User: The target is the archaeal large ribosomal subunit protein eL20.

Target sequence: MSEIKIFRIIGNYMKNHKKYLFRKEVRALKEENALEKVLSQITSIGIFRRQISIQEIKEITLDEAQNYLIKELSE

Starting antibody Fv, numbered sequentially along each chain: VH: QVQLQQPGAELVMPGASVKLSCKASGYRFTIKYMHWVKQRPGEGLEWIGEIWPILGETNDNQKFKGKATLTVDKSSSTAYMQLSSLTSEDSAVYYCARSFNPNSPMAGMAYWGQGTSVTVSS VL: DIQMTQSPSSLSASLGGKVTITCKASQDINGVLAWYQHKPGKGPRLLIHYASTLQPGIPSRFSGSGSGRDYSFSISNLEPVDIATYYCLQPFERNTFGAGTKLELK

Co-folded model of the target and the binder:
Amino acid sequence: MSEIKIFRIIGNYMKNHKKYLFRKEVRALKEENALEKVLSQITSIGIFRRQISIQEIKEITLDEAQNYLIKELSE
Amino acid sequence: QVQLQQPGAELVMPGASVKLSCKASGYRFTIKYMHWVKQRPGEGLEWIGEIWPILGETNDNQKFKGKATLTVDKSSSTAYMQLSSLTSEDSAVYYCARSFNPNSPMAGMAYWGQGTSVTVSS
Amino acid sequence: DIQMTQSPSSLSASLGGKVTITCKASQDINGVLAWYQHKPGKGPRLLIHYASTLQPGIPSRFSGSGSGRDYSFSISNLEPVDIATYYCLQPFERNTFGAGTKLELK
Repeated sequence: MSEIKIFRIIGNYMKNHKKYLFRKEVRALKEENALEKVLSQITSIGIFRRQISIQEIKEITLDEAQNYLIKELSE
Repeated sequence: QVQLQQPGAELVMPGASVKLSCKASGYRFTIKYMHWVKQRPGEGLEWIGEIWPILGETNDNQKFKGKATLTVDKSSSTAYMQLSSLTSEDSAVYYCARSFNPNSPMAGMAYWGQGTSVTVSS
Repeated sequence: DIQMTQSPSSLSASLGGKVTITCKASQDINGVLAWYQHKPGKGPRLLIHYASTLQPGIPSRFSGSGSGRDYSFSISNLEPVDIATYYCLQPFERNTFGAGTKLELK
């Protein structure tokens, strides 16, 4: 039985010749599932899949996720 | 360094099929689009299609529907294009090319293989 | 499909001179256009993306401009190494190359 993992996906999308960076963390069984979740989140705000560029997909630990969120909130 | 390695030449019979390979190295194969481009002798470049390896998702030039089939082997970081029902019109150099950084199909093709010369003869 | 009309099909120019190549799209491509250099025996080389943004390592004597359906590409201070065929590519919707422009030196 495959276990649920945490993935960090970093990328950008292009809109009106401007690049908008994103960093998403999602729970999924595989990288493919994580990618589809992130693509769905971004396309739900009117961005087409072909406008989205993926720079990194990485499995991360729970500590890495919590530390990132804590760090972002304290700044 | 990004490298896309293609065999130099293929000699094939009319009516047969051929499967061209493009072995990638120097980057994470699965998250970058791979494109295929055709050039007949004395003619310009013609885009065949693209594949996103992590999802297996393709976008194809309608002209090559039924002619070209794009696949990948993620474990060997290799992209493939199968050309079916070969005729003399299929004799050309075929390039694989990786999408530009930041890796969007809308950004074009930045890294190219050296091409495979396909010759269809009786 | 979006068609690309590239002009001229060939050019002859002098060392140190300037040339301009144009591409016209059959519909608005919102500045999403690339320019390539292709020399025999090698894969094509990306010079410019998004109409005007030079790739790292490309000399500033190469330039691009345009919007909507109309795009141009220029090489100033021509050198012998610039002998090549040049192509535009629209990657806005699928991908379409222009027919190419063969550059020769006088």

Reply: All structures and binding effects here are computed predictions, not measurements.

User: Does the L:F92Y design retain less affinity than the starting one?

Reply: No, it is predicted to hold more and becomes the incumbent. This CDR-L3 position hydrogen-bonds to target R50 through its backbone with either ring, so the contacts leave the gain unexplained.

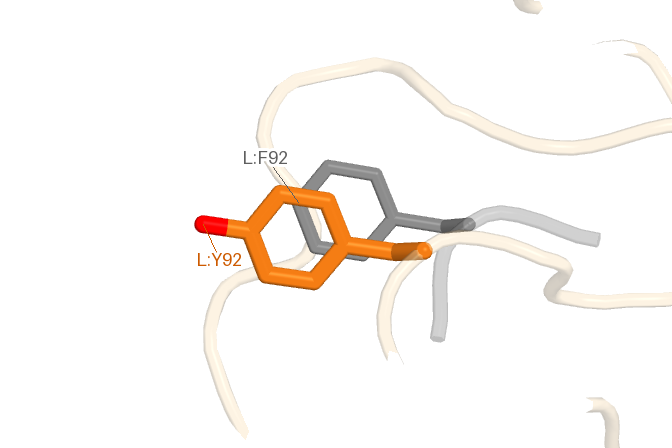
L:F92Y has no target residue near enough to draw; close-ups show old side chains gray, new ones orange and target residues blue. Dashes in these pictures mark polar contacts in a single prediction; a bond that most other predictions lack is treated as absent in the text.

User: Say what H:P105Y does to the interaction.

Reply: It loosens the modelled interaction, so proline stays. In CDR-H3, proline rests against target R50, whereas tyrosine meets Q51. H:M106 and the L:P91 backbone also lose R50, suggesting that the larger ring disturbs the fit around this arginine.

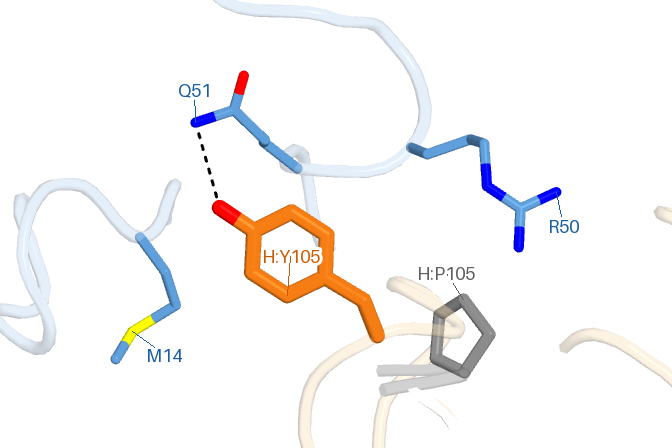
H:P105Y with target M14, R50 and Q51, the old binder laid onto the new pose.

User: If we make H:P102N, do we lose affinity?

Reply: No, we gain predicted affinity, and the substitution joins L:F92Y in the incumbent. This CDR-H3 proline only grazes target N12, K19, S53 and Q55. Asparagine hydrogen-bonds to N12 and K19 through its backbone, and lies against Q55 with a hydrogen bond there too. H:N103 gains a bond to K19 and H:S104 settles against S53, though L:N30 loses its bond to H17. Asparagine supplies a backbone NH and a side-chain amide that proline lacks, which probably suits these polar strands.

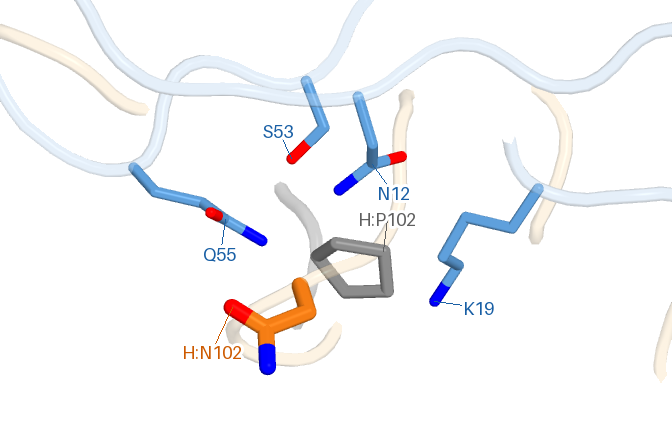
H:P102N with target N12, K19, S53 and Q55.

User: After L:G31D, how well does the antibody bind?

Reply: Probably about as well as before, by prediction, so the incumbent stands. The CDR-L1 glycine only brushes target H17, while aspartate contacts and hydrogen-bonds to it. Losses elsewhere may cancel that gain: H:N102 packing with Q55, the H:N103 bond to K19 and the L:Y92 backbone bond to R50.

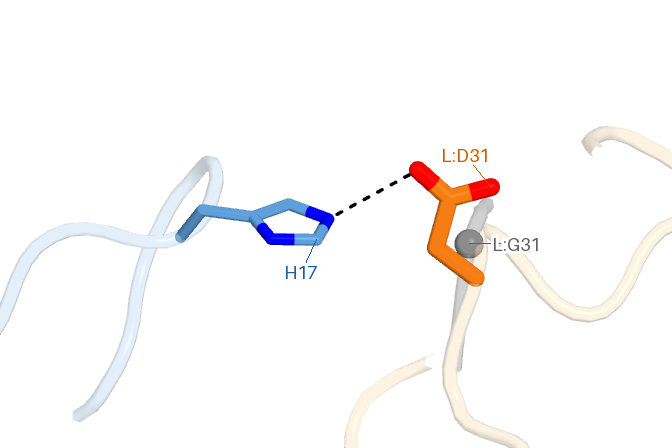
L:G31D with target H17.

User: Does the H:L55Y design retain less affinity than the incumbent?

Reply: Yes, it is predicted to retain less and is dropped. This CDR-H2 leucine lies along a target helix at E32, L35 and E36. Tyrosine reaches L39 and adds hydrogen bonds to E32 and E36, while H:I54 gains contact with E32. However, H:W52 loses target I54 and H:N102 stops packing against Q55. The ring may displace neighbors that matter more than its new bonds.

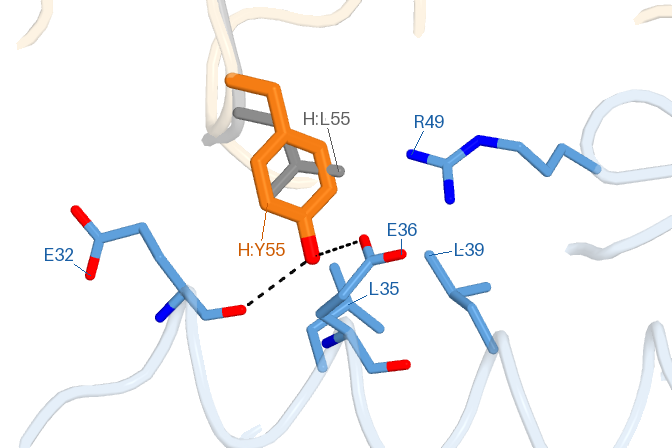
H:L55Y with target E32, L35, E36, L39 and R49.

User: Say what H:S104R does to the interaction.

Reply: It greatly loosens the predicted interaction, so serine stays. This CDR-H3 serine nestles against target Q51, I52 and S53 and hydrogen-bonds to the R50 backbone. Arginine trades all that for contact with M14. H:K32 loses its bond to S53, and H:N102 its backbone bonds to N12 and K19. The site seems too tight for a long side chain.

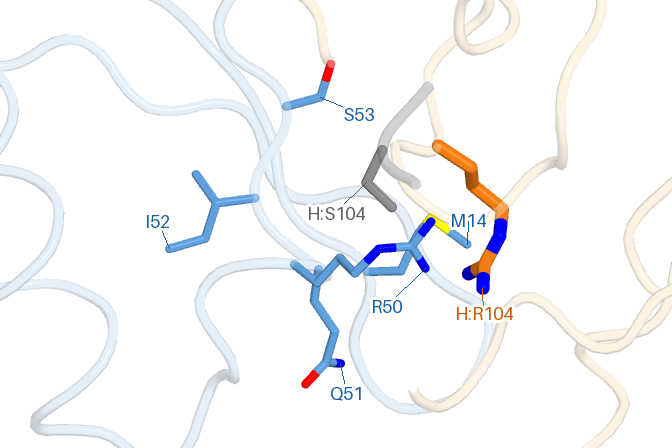
H:S104R with target M14, R50, Q51, I52 and S53.

User: If we make H:L55K, do we lose affinity?

Reply: Yes, computed affinity falls sharply, and leucine stays. Lysine keeps contact with target L35 and forms a salt bridge with E36, but gives up leucine's packing against E32 and E36 and brings positive charge close to R49. Repulsion and poorer packing probably outweigh the bridge. Together with tyrosine, this suggests a preference for a medium-sized nonpolar residue.

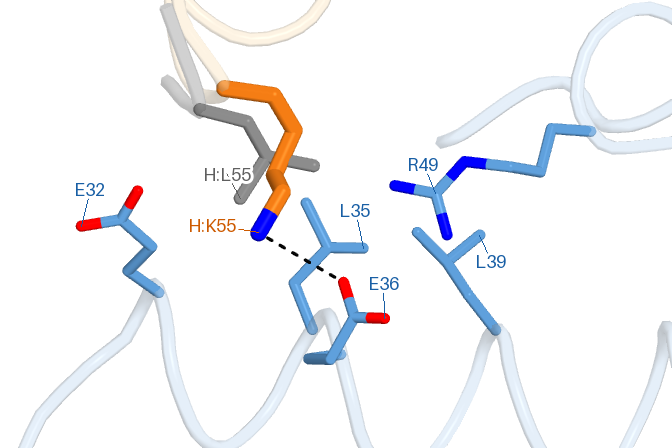
H:L55K with target E32, L35, E36, L39 and R49.

User: After L:Y50F, how well does the antibody bind?

Reply: Probably less well, the predictions say, so tyrosine stays. In CDR-L2 it lies against target M14 and H17, while phenylalanine keeps only M14. L:N30 regains its bond to H17, but H:N102 and H:S104 lose packing with Q55 and S53. The hydroxyl may help seat the ring.

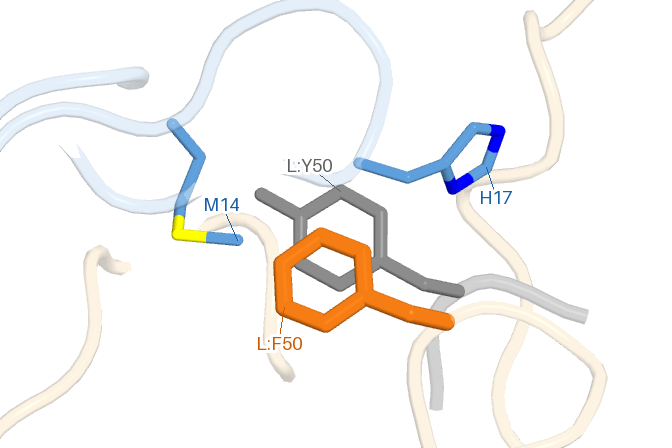
L:Y50F with target M14 and H17.

User: Does the L:Y50R design retain less affinity than the incumbent?

Reply: Yes, far less by prediction, and it is discarded. Arginine holds neither M14 nor H17 on the target. H:I31 also loses I54 and Q55, and H:K32 its bond to S53. A flexible, charged chain seems a poor replacement for a flat ring against methionine.

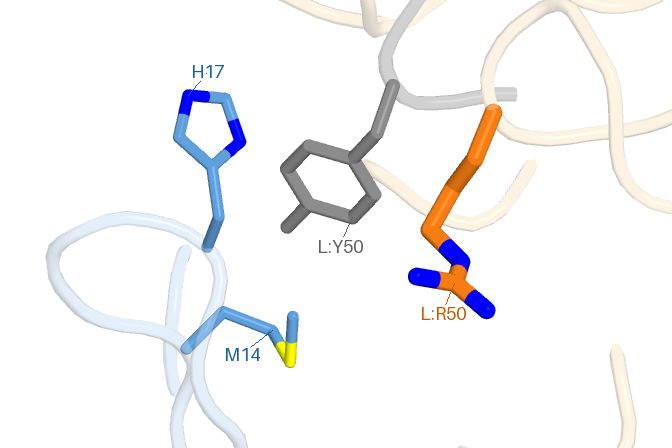
L:Y50R with target M14 and H17.

User: Say what H:E50D does to the interaction.

Reply: Nothing notable; the modelled interaction holds and the incumbent keeps glutamate. Either acid at this CDR-H2 position forms a salt bridge with target R50, so the pairing appears to tolerate a shorter side chain.

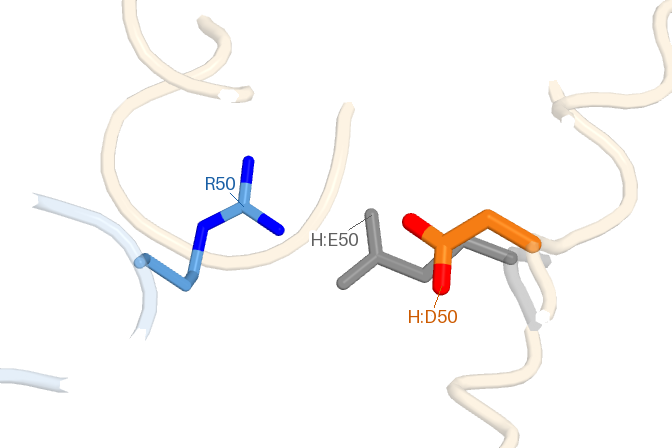
H:E50D with target R50.

User: If we make L:Y50S, do we lose affinity?

Reply: Yes, predicted affinity drops steeply, so tyrosine stays. Serine makes no lasting contact with the target, leaving M14 and H17 behind. L:N30 recovers its bond to H17, but H:N102 loses Q55 and H:N103 its bond to K19. Since phenylalanine costs less than serine or arginine, the ring probably matters most, with the hydroxyl helping only when attached to it.

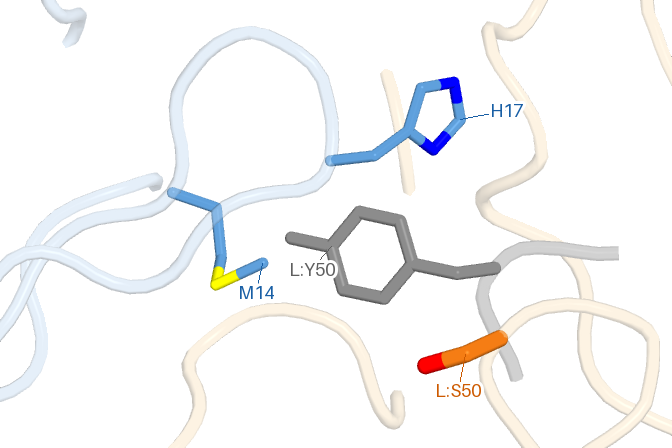
L:Y50S with target M14 and H17.

User: After L:P91W, how well does the antibody bind?

Reply: Probably far less well, as modelled, and the substitution is dropped. The backbone of this CDR-L3 proline hydrogen-bonds to target R50, which tryptophan only skims. CDR-H3 suffers too: H:N102 loses packing with Q55, H:N103 its backbone bond to S53 and H:S104 its contact with Q51. The bulky indole likely crowds the neighboring loops.

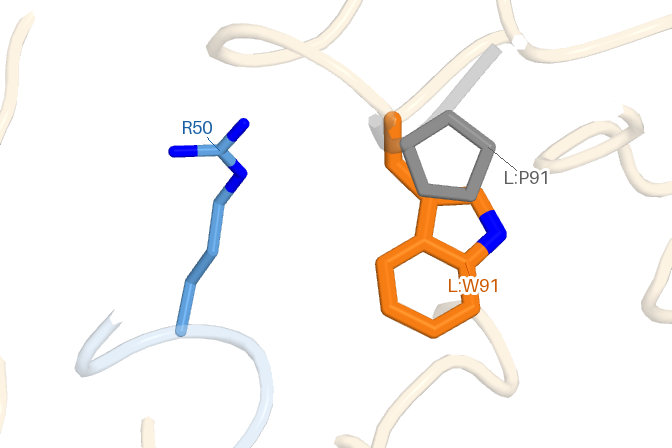
L:P91W with target R50.

User: Does the H:Y33D design retain less affinity than the incumbent?

Reply: Yes, it is expected to retain less, so tyrosine stays. Neither residue at this CDR-H1 position touches the target consistently, and the only loss is H:S104 against S53. The ring may support nearby loops, but the contacts explain little.

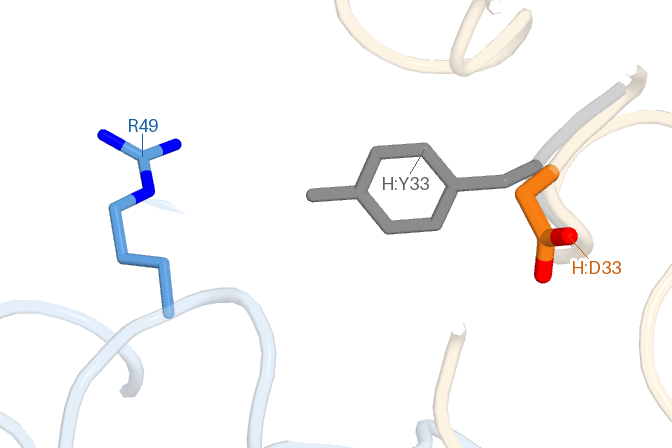
H:Y33D with target R49.

User: Say what H:I54Y does to the interaction.

Reply: It severely loosens the predicted interaction, so isoleucine stays. This CDR-H2 residue makes a nonpolar contact with target L35. With tyrosine, the complex cannot be modelled reliably, so its contacts are unknown. Too much bulk against the helix is one possible cause.

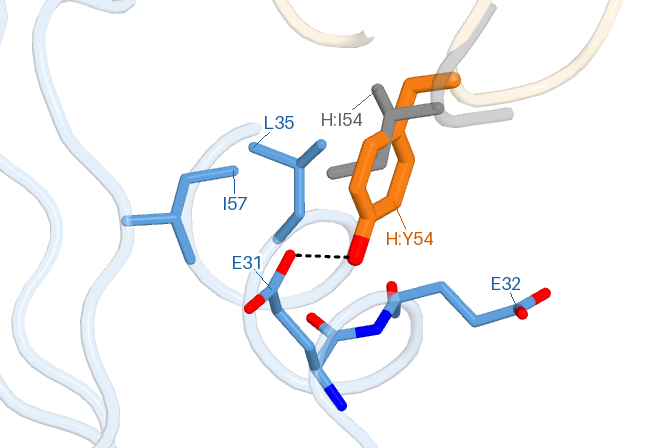
H:I54Y with target E31, E32, L35 and I57.

User: If we make L:P91G, do we lose affinity?

Reply: No, predicted affinity rises, and this becomes the incumbent. Glycine keeps proline's backbone bond to target R50. H:Y33 now lies against R50 and H:S104 bonds to the Q51 backbone, although the backbone bonds from H:N102 to K19 and L:Y92 to R50 disappear. Given the tryptophan result, extra room or flexibility here probably lets the loops close around R50.

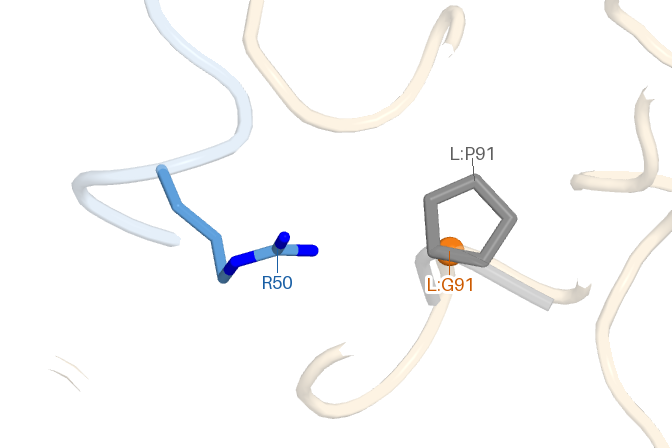
L:P91G with target R50.

User: After H:R28K, how well does the antibody bind?

Reply: Probably about as well, according to the predictions, so arginine stays. In CDR-H1, both residues form a salt bridge with target E31 and hydrogen-bond to the I57 backbone. H:I54 gains contact with E31 and E32, while H:S104 loses its bond to Q51. Either long, positive side chain seems to serve.

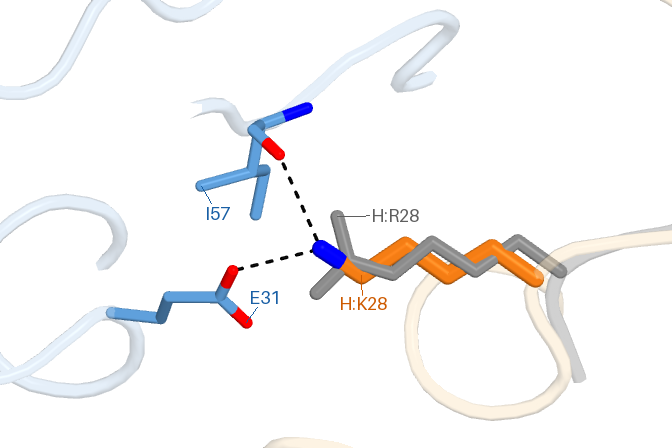
H:R28K with target E31 and I57.

User: Which design is best overall?

Reply: The one combining L:F92Y, H:P102N and L:P91G. It is predicted to bind far better than the start, with a confidently modelled interface.

Its sequence is: VH: QVQLQQPGAELVMPGASVKLSCKASGYRFTIKYMHWVKQRPGEGLEWIGEIWPILGETNDNQKFKGKATLTVDKSSSTAYMQLSSLTSEDSAVYYCARSFNNNSPMAGMAYWGQGTSVTVSS VL: DIQMTQSPSSLSASLGGKVTITCKASQDINGVLAWYQHKPGKGPRLLIHYASTLQPGIPSRFSGSGSGRDYSFSISNLEPVDIATYYCLQGYERNTFGAGTKLELK

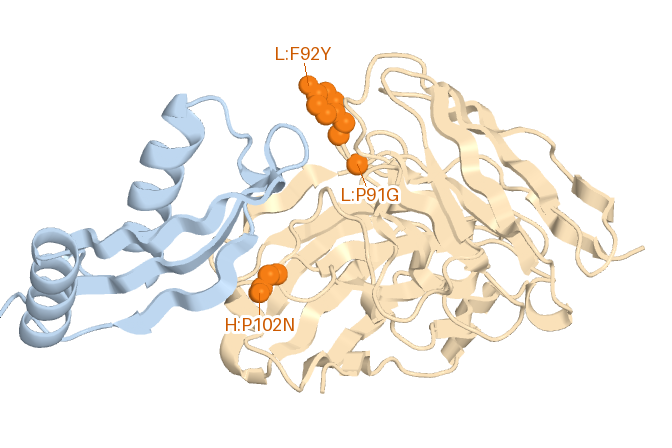
The final complex, with the target pale blue, the binder pale orange and side chains that differ from the start as orange spheres.

User: What does this target want from a binder?

Reply: The predictions favor a close fit around target R50: an acid at H:50, packing from H:Y33, H:P105 and H:M106, and backbone bonds from L:G91 and L:R94. Tyrosine is preferred to phenylalanine at L:92 and ends up against target F48. Along the target's strands, they favor asparagine at H:102 for hydrogen bonding, small serine at H:104 and tyrosine at L:50 against M14.

Around target L35, the modelled interface relies on H:W52 and the aliphatic H:I54 and H:L55. Complementary charges flank that patch: arginine or lysine at H:28 for E31, H:K74 for E32 and H:E57 for R49.

The predictions disfavor added bulk at L:91, H:54, H:55, H:104 and H:105, positive charge near target R49, and losing the rings at L:50 or H:33. A new hydrogen bond or salt bridge is not expected to help when it costs the surrounding fit.